The target is a YCII-related domain-containing protein from Enterococcus.

Target sequence: MKEGSTLFVRIDYKNGAGEVTEQVAIASAQYLKQLSEERYLTAGVFGDMTTEEIDGAMVIFEAENLAEAKAISDADPVFQGGFYHYEIKQWHVMVTAIEQ

Starting nanobody binder, numbered sequentially: EVQLVESGGGVVQPGGSLRLSCAASGFTVTYFVDYWYRQAAGIERELIAAITIGGNTHYVDSVKGRFTISRDNSENTMYLQMNSLRAEDTGLYYCARKQYTFAEAFGGSGDPSWGQGTLVTVSS

Modelled complex:
């Protein structure tokens, strides 16, 4: 990504007890992988991976506007069944590392 | 599939030191966590240390301050520096790697890949 890029930051929150099925988790990973082949997209989790204490997830991606960013996010299988919800904001890149 | 090979085991006196190595080869993903486990005779394997690809570490209480886990990313090799060895540290030492996709981090972990083990004997 470059300085001046317009991106959307999606942060995912768990809605209490319960978890998506393995099938849904795989479908979500495939969905995000496909998007990453079409546009800038990066995804990761918060928390301590040495103890597997996961404390949320974030997806950053290119979209034309907020309406499209919401449509892309709503289509993510991870939101099936009500186990997660997201918040999303436009993020204007002002500083980034030299491309590697 | 990733393949792991341990080396550096041997016989050492109490209070001595050893450095174990774990060389990884084969398929990998973007993110993984490496582990050292040990198994004494008649006991289940026990976790002793973990290190993420980014360098975050975790140790069980029985080895804190005596053992140091580390990685050389350029050689795809993990190490365990064992100092102040005690007789109870005797056992087979295994390295292991869990590899993650984004889905695996959400939904739980798959099984680790395991090495074959290297024997550490602490005796007079």
């Amino acid at each position: 990504m470059k300085e001046g890029s317009t991106l959307f930051v999606r942060i995912d929150y768990k809605n209490g007890a319960g978890e998506v099925t393995e099938q849904v988790a795989i479908a979500s990973a495939q969905y995000l992988k496909q998007l990453s082949e079409e546009r800038y997209l990066t995804a990761g989790v918060f928390g301590d991976m040495t103890t597997e204490e996961i404390d949320g997830a974030m997806v950053i991606f290119e979209a034309e506007n907020l309406a499209e960013a919401k449509a892309i996010s709503d289509a993510d299988p991870v939101f099936q069944g009500g186990f997660y919800h997201y918040e999303i904001k436009q993020w204007h890149v002002m500083v980034t590392a030299i491309e590697q | 599939e990733v393949q792991l090979v341990e080396s550096g085991g041997g016989v050492v006196q109490p209070g001595g030191s050893l450095r174990l190595s774990c060389a990884a080869s084969g398929f990998t993903v973007t993110y993984f966590v490496d582990y050292w486990y040990r198994q004494a005779a008649g006991i289940e394997r026990e976790l002793i240390a973990a290190i993420t690809i980014g360098g975050n570490t975790h140790y069980v209480d029985s080895v804190k301050g005596r053992f140091t886990i580390s990685r050389d990313n350029s050689e795809n090799t993990m190490y365990l520096q064992m100092n102040s060895l005690r007789a109870e540290d005797t056992g087979l030492y295994y390295c292991a790697r869990k590899q993650y996709t984004f889905a695996e981090a959400f939904g739980g972990s798959g099984d680790p890949s395991w090495g074959q083990g290297t024997l550490v004997t602490v005796s007079s």

All structures and binding outcomes here are computed, not measured.

## Design 1

Q: Binder Asn56 grazes target Thr50, Tyr100 rests on target Met49 and hydrogen-bonds to Glu52, and Phe106 lies against target Ala57 and Tyr84. Would p.Asn56Gln, p.Tyr100His and p.Phe106Leu together be a gain or a loss?

A: Neither, by prediction, so the start stays. Gln56 still grazes Thr50, His100 keeps Met49 without the hydrogen bond, and Leu106 makes only glancing contacts. The thinner contacts don't explain the tie.

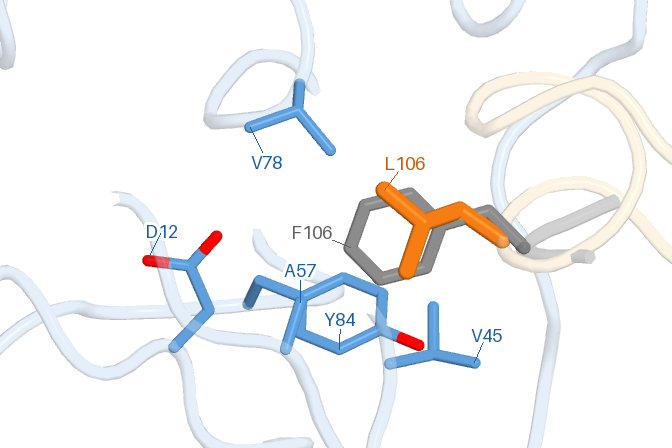
Mutation p.Phe106Leu near target Ala57 and Tyr84, with the old side chain gray, the new orange and target residues blue. The close-ups each come from a single predicted structure, whose polar contacts are dashed; the text follows the consensus of the predictions, so the two can differ.

## Design 2

Q: Binder Val29 and Ile53 lack steady contacts, while Ser109 hydrogen-bonds to target Glu52. Does binding survive p.Val29Phe, p.Ile53Val and p.Ser109Pro intact?

A: Yes, predicted binding is about the same, and the start stays. Pro109 only brushes Glu52, but binder Lys98 now leans against it, perhaps compensating.

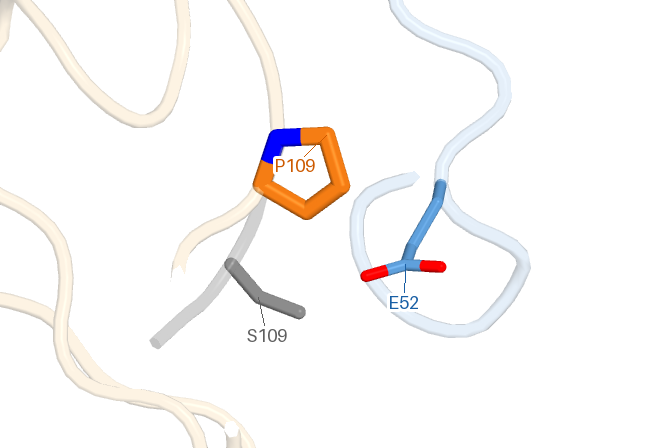
Mutation p.Ser109Pro beside target Glu52.

## Design 3

Q: Binder His58, in CDR2, rests on target Thr51. After p.His58Asp, does the nanobody bind more or less avidly?

A: Less avidly, the prediction suggests, with no reliable binding arrangement. A short, charged aspartate may cover the threonine less well than a ring.

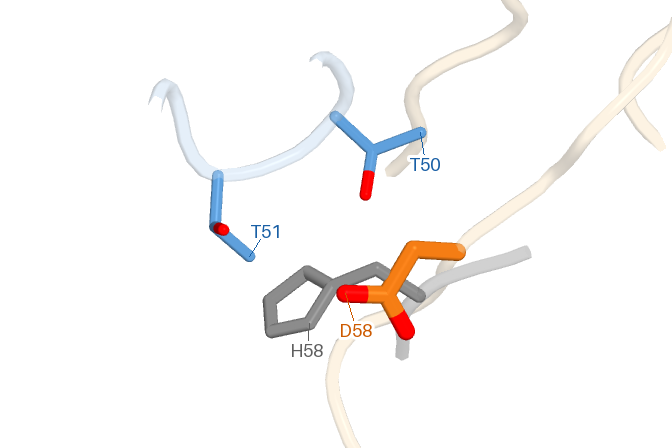
Mutation p.His58Asp beside target Thr50 and Thr51.

## Design 4

Q: Binder Phe106, in CDR3, contacts target Ala57 and Tyr84. How should p.Phe106Pro rank against the best design so far?

A: Below it in predicted binding, with its placement uncertain. Leucine is tolerated in design 1, so proline's backbone constraint may matter more than the lost aromatic ring.

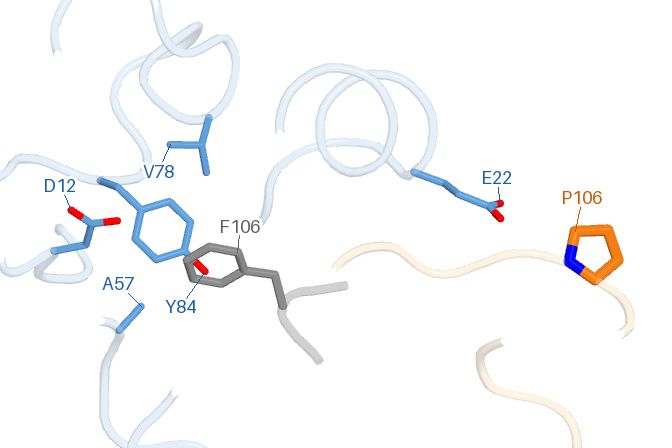
Mutation p.Phe106Pro, overlaid on the earlier design's pose, near target Ala57 and Tyr84.

## Design 5

Q: Binder Thr52 skims target Met49 and Thr50. If p.Thr52Glu were the only difference, would binding remain the same?

A: No, it is predicted to decrease. The geometry is unresolved, but a negative charge may suit this acidic target loop poorly.

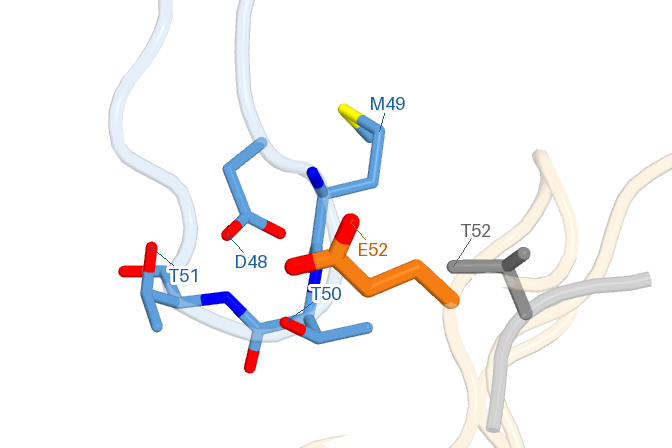
Mutation p.Thr52Glu, overlaid on the earlier design's pose, near target Asp48, Met49 and Thr50.

## Design 6

Q: Binder Tyr31 covers target Met49, and Phe106 meets target Ala57 and Tyr84. Hypothetically, would p.Tyr31Arg with p.Phe106Arg make binding worse or better?

A: Far worse, by prediction, and no dependable complex emerges. Both mutations put charge at largely nonpolar contacts, and either could be responsible.

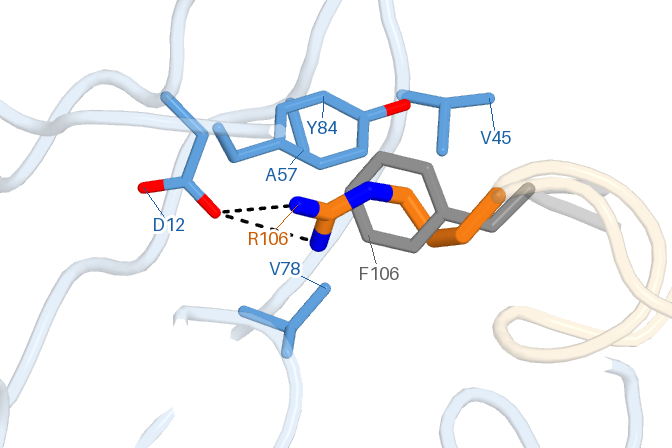
Mutation p.Phe106Arg near target Ala57 and Tyr84.

## Design 7

Q: Binder Lys98 and Ser109 hold target Glu52 by a salt bridge and a hydrogen bond, respectively. Would p.Lys98Arg with p.Ser109Pro be a gain or a loss?

A: A predicted loss, with uncertain docking. Design 2 tolerates this proline, hinting that bulkier arginine cannot stand in for lysine, though neither mutation is isolated here.

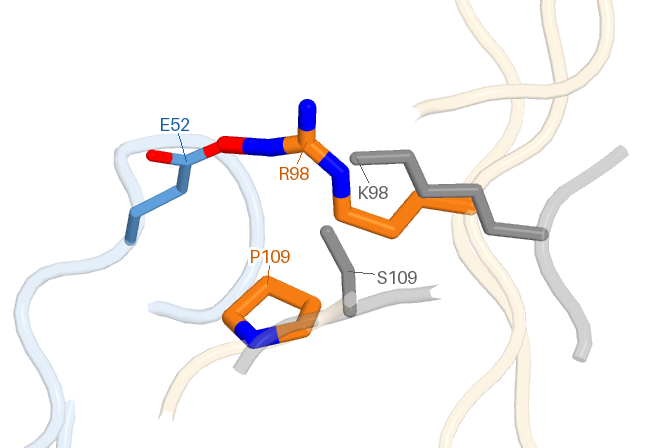
Mutations p.Lys98Arg and p.Ser109Pro beside target Glu52.

## Design 8

Q: Binder Phe102, in CDR3, sits between the target's helical Leu32 and strand residues Ala43, Gly44, Val45 and Ala57. Does binding survive p.Phe102Arg intact?

A: Yes, and predicted binding improves greatly, making this the best design so far. Arg102 lies along target Ala43, Gly44 and Val59 and forms a salt bridge with Asp12, which probably outweighs repulsion from nearby target Arg10. Neighbouring CDR3 contacts also shift.

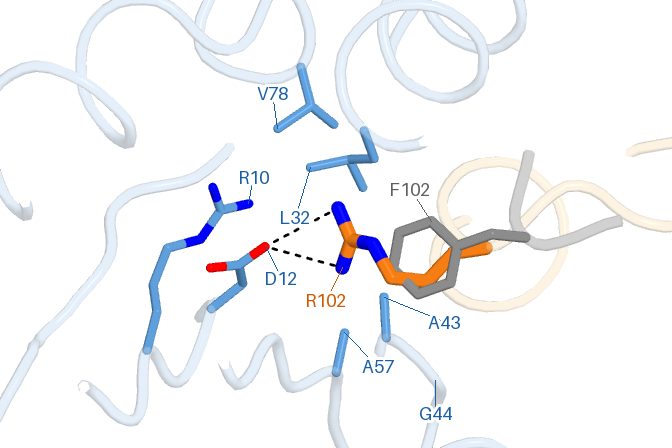
Mutation p.Phe102Arg among target Arg10, Asp12, Ala43 and Gly44.

## Design 9

Q: Binder Tyr31 contacts target Met49, while Gly107 grazes target Lys14, Glu19 and Tyr84. After p.Tyr31Phe and p.Gly107Arg, does the Arg102 design bind more or less avidly?

A: Much less avidly, as modelled, and without a settled placement. Arginine may crowd CDR3, although the lost tyrosine hydroxyl could also matter.

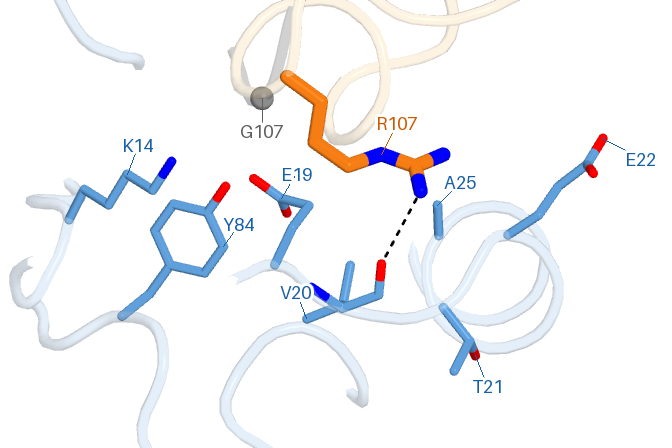
Mutation p.Gly107Arg near target Lys14, Glu19 and Tyr84.

## Design 10

Q: Binder Val29 lacks steady contacts, and Gly107 has only faint ones. Phe106 now spans target Asp12, Tyr13, Lys14, Gly56, Ala57 and Tyr84, with a backbone hydrogen bond to Lys14. How should p.Val29Gly, p.Phe106Tyr and p.Gly107Thr together rank?

A: Far below the best design so far in predicted binding. Tyr106 hydrogen-bonds to target Asp12 and Thr107 brushes the target near Glu22, but binder Arg102 loses its salt bridge, a plausible cost.

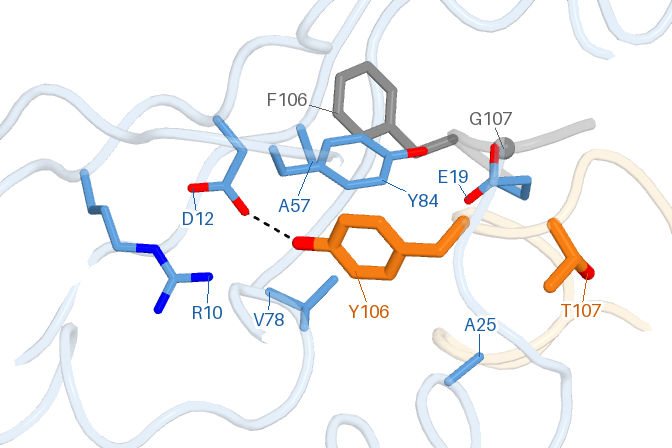
Mutations p.Phe106Tyr and p.Gly107Thr near target Asp12, Ala25 and Tyr84.

## Design 11

Q: Binder Ser109 now only skims target Glu19. If p.Ser109Pro were the sole difference, would binding remain the same?

A: No, computed binding falls sharply, leaving no trustworthy arrangement. Since design 2 tolerates proline, it may conflict specifically with the loop shape that accompanies Arg102.

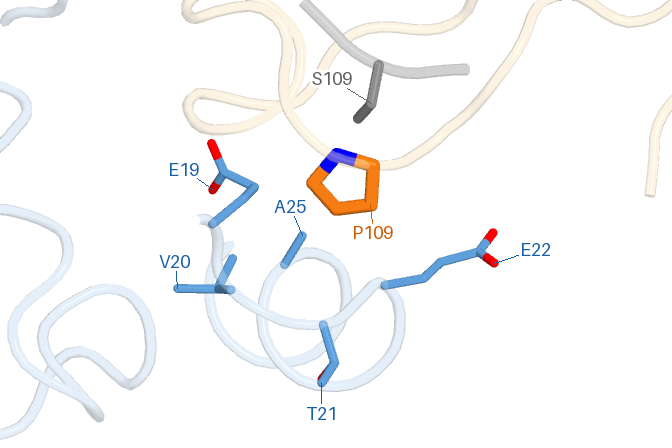
Mutation p.Ser109Pro near target Glu19 and Glu22.

## Design 12

Q: Binder Ala105 touches target Val45 and Met49, and Phe106 covers the target patch around Lys14 and Tyr84. Would p.Ala105Phe with p.Phe106Tyr make binding worse or better?

A: Better, by prediction, and both carry forward. Phe105 takes over much of that patch, contacting target Lys14, Ile54, Gly56, Ala57 and Tyr84. Tyr106 meets target Ala25, Val78 and Tyr84 and hydrogen-bonds to Asp12, while binder Arg102 keeps its salt bridge. Together, the rings probably bury more nonpolar surface.

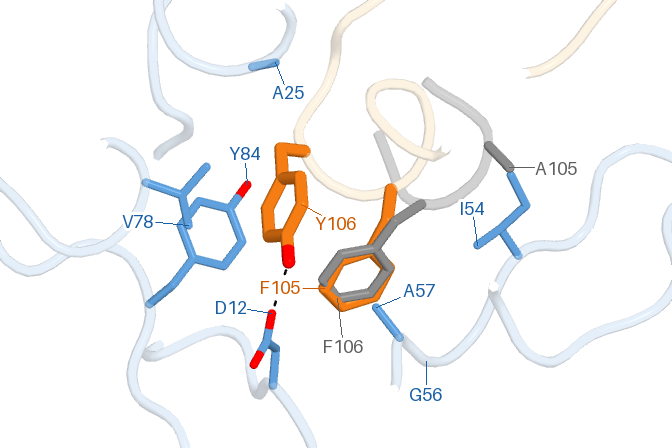
Mutations p.Ala105Phe and p.Phe106Tyr near target Asp12, Ile54 and Tyr84, with the earlier binder overlaid on this variant's pose.

## Design 13

Q: Binder Gly107 now just grazes target Glu19. Would p.Gly107Thr alone be a gain or a loss?

A: A large predicted loss. Thr107 reaches target Glu22, but binder Thr52, Tyr100 and Arg102 lose packing against target Met49, Glu52 and Leu32, respectively. This version of CDR3 may need glycine's flexibility.

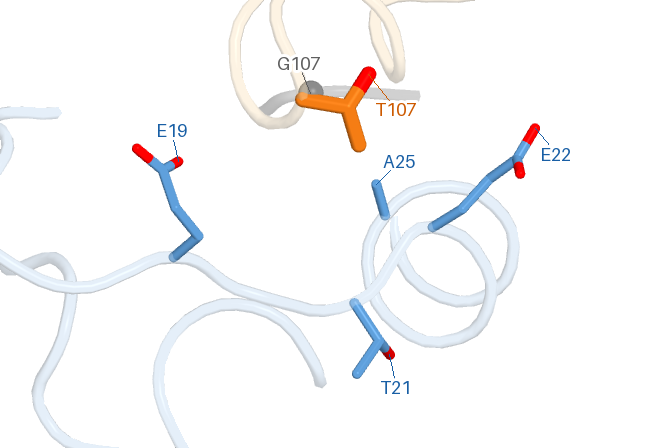
Mutation p.Gly107Thr near target Glu19 and Glu22.

## Design 14

Q: Binder Val33 rests on target Met49, while Arg102 pairs with target Asp12, contacts Leu32 and Ala43, and hydrogen-bonds to Gly44's backbone. Does binding survive p.Val33Arg and p.Arg102Trp intact?

A: No, predicted binding weakens greatly. Arg33 forms a salt bridge with target Glu52, and Trp102 packs broadly and hydrogen-bonds to target Ser28. However, the Asp12 salt bridge disappears and binder His58 leaves target Thr50 and Thr51. Either bulky replacement might unseat the binder.

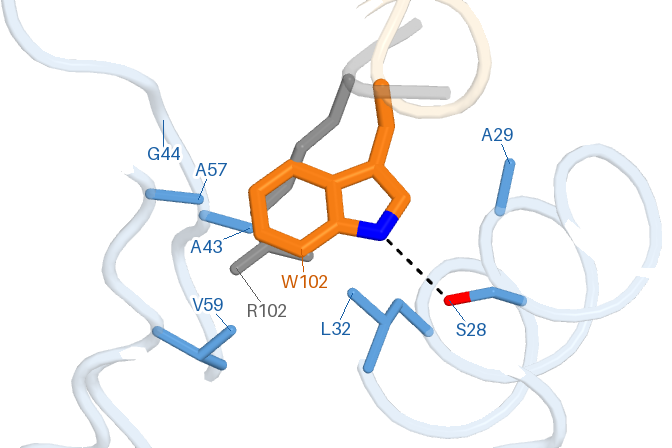
Mutation p.Arg102Trp among target Ser28, Leu32 and Ala43.

## Design 15

Q: Binder Tyr106 hydrogen-bonds to target Asp12 and touches Ala25, Val78 and Tyr84. After p.Tyr106Trp, is binding more or less avid?

A: Far less avid, as modelled. Trp106 hydrogen-bonds to target Ser28 and presses against Asp12, Ala57 and Val78, while binder Arg102 loses its salt bridge. The larger ring probably deprives Asp12 of polar partners.

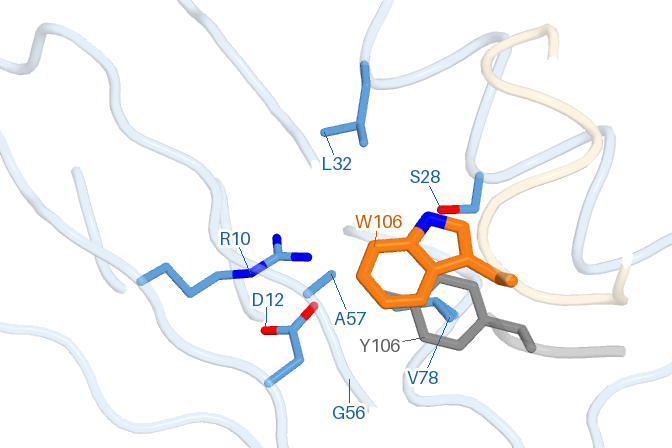
Mutation p.Tyr106Trp near target Asp12, Ser28 and Val78.

## Design 16

Q: Binder Arg102 pairs with target Asp12, Gly107 skims target Glu19, and Ser109 makes a backbone hydrogen bond to target Glu22. How should p.Arg102Phe, p.Gly107Thr and p.Ser109Pro together rank against the best design so far?

A: Above it in predicted binding, and all are kept. Phe102 regains its nonpolar contacts, Thr107 lightly brushes the target around Glu22, and Pro109 rests on target Glu52. Binder Tyr35 and Tyr106 gain hydrogen bonds to target Glu52 and Arg10, respectively, while binder Tyr100 releases Glu52. Each incoming residue fares much worse in an earlier single-residue comparison, so the gain probably reflects a cooperative rearrangement of CDR3.

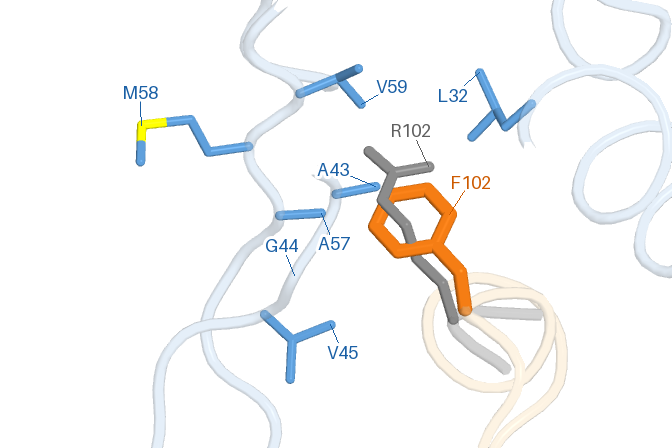
Mutation p.Arg102Phe among target Leu32, Val45, Ala57 and Val59.

## What the predictions favor

Design 16 is the best overall, far above the start in predicted binding. It carries p.Ala105Phe, p.Phe106Tyr, p.Gly107Thr and p.Ser109Pro.

Final sequence: EVQLVESGGGVVQPGGSLRLSCAASGFTVTYFVDYWYRQAAGIERELIAAITIGGNTHYVDSVKGRFTISRDNSENTMYLQMNSLRAEDTGLYYCARKQYTFAEFYTGPGDPSWGQGTLVTVSS

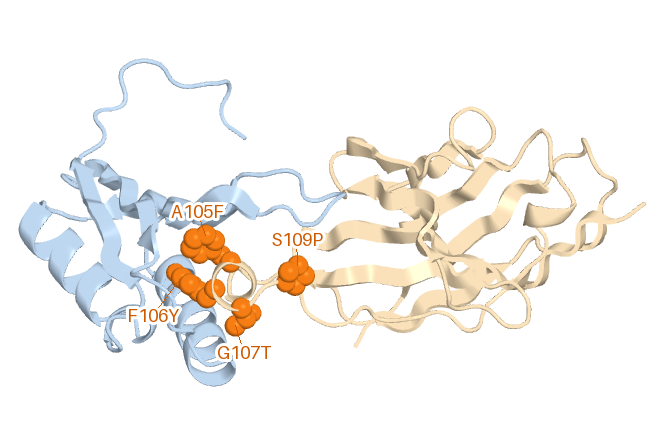
The final complex, with the target pale blue, the binder pale orange and side chains differing from the start as orange spheres.

The predictions favor an aromatic CDR3 against the target's strands and helices: Phe102 by target Leu32 and Val59, Phe105 across target Val45, Ile54 and Tyr84, and Tyr106 offering hydrogen bonds to target Arg10 and Asp12. Along the target's loop, binder Tyr31, Val33, Thr52 and Tyr100 surround Met49, binder His58 covers Thr50 and Thr51, and binder Tyr35 and Lys98 give Glu52 a hydrogen bond and a countercharge.

They disfavor acidic residues at binder positions 52 and 58, proline or tryptophan at 106, and the combinations tried with arginine at 31, 33, 98, 106 or 107. Binder positions 102, 107 and 109 are best judged together: Arg102 is favored with Gly107 and Ser109, whereas Phe102 accommodates Thr107 and Pro109 alongside Phe105 and Tyr106.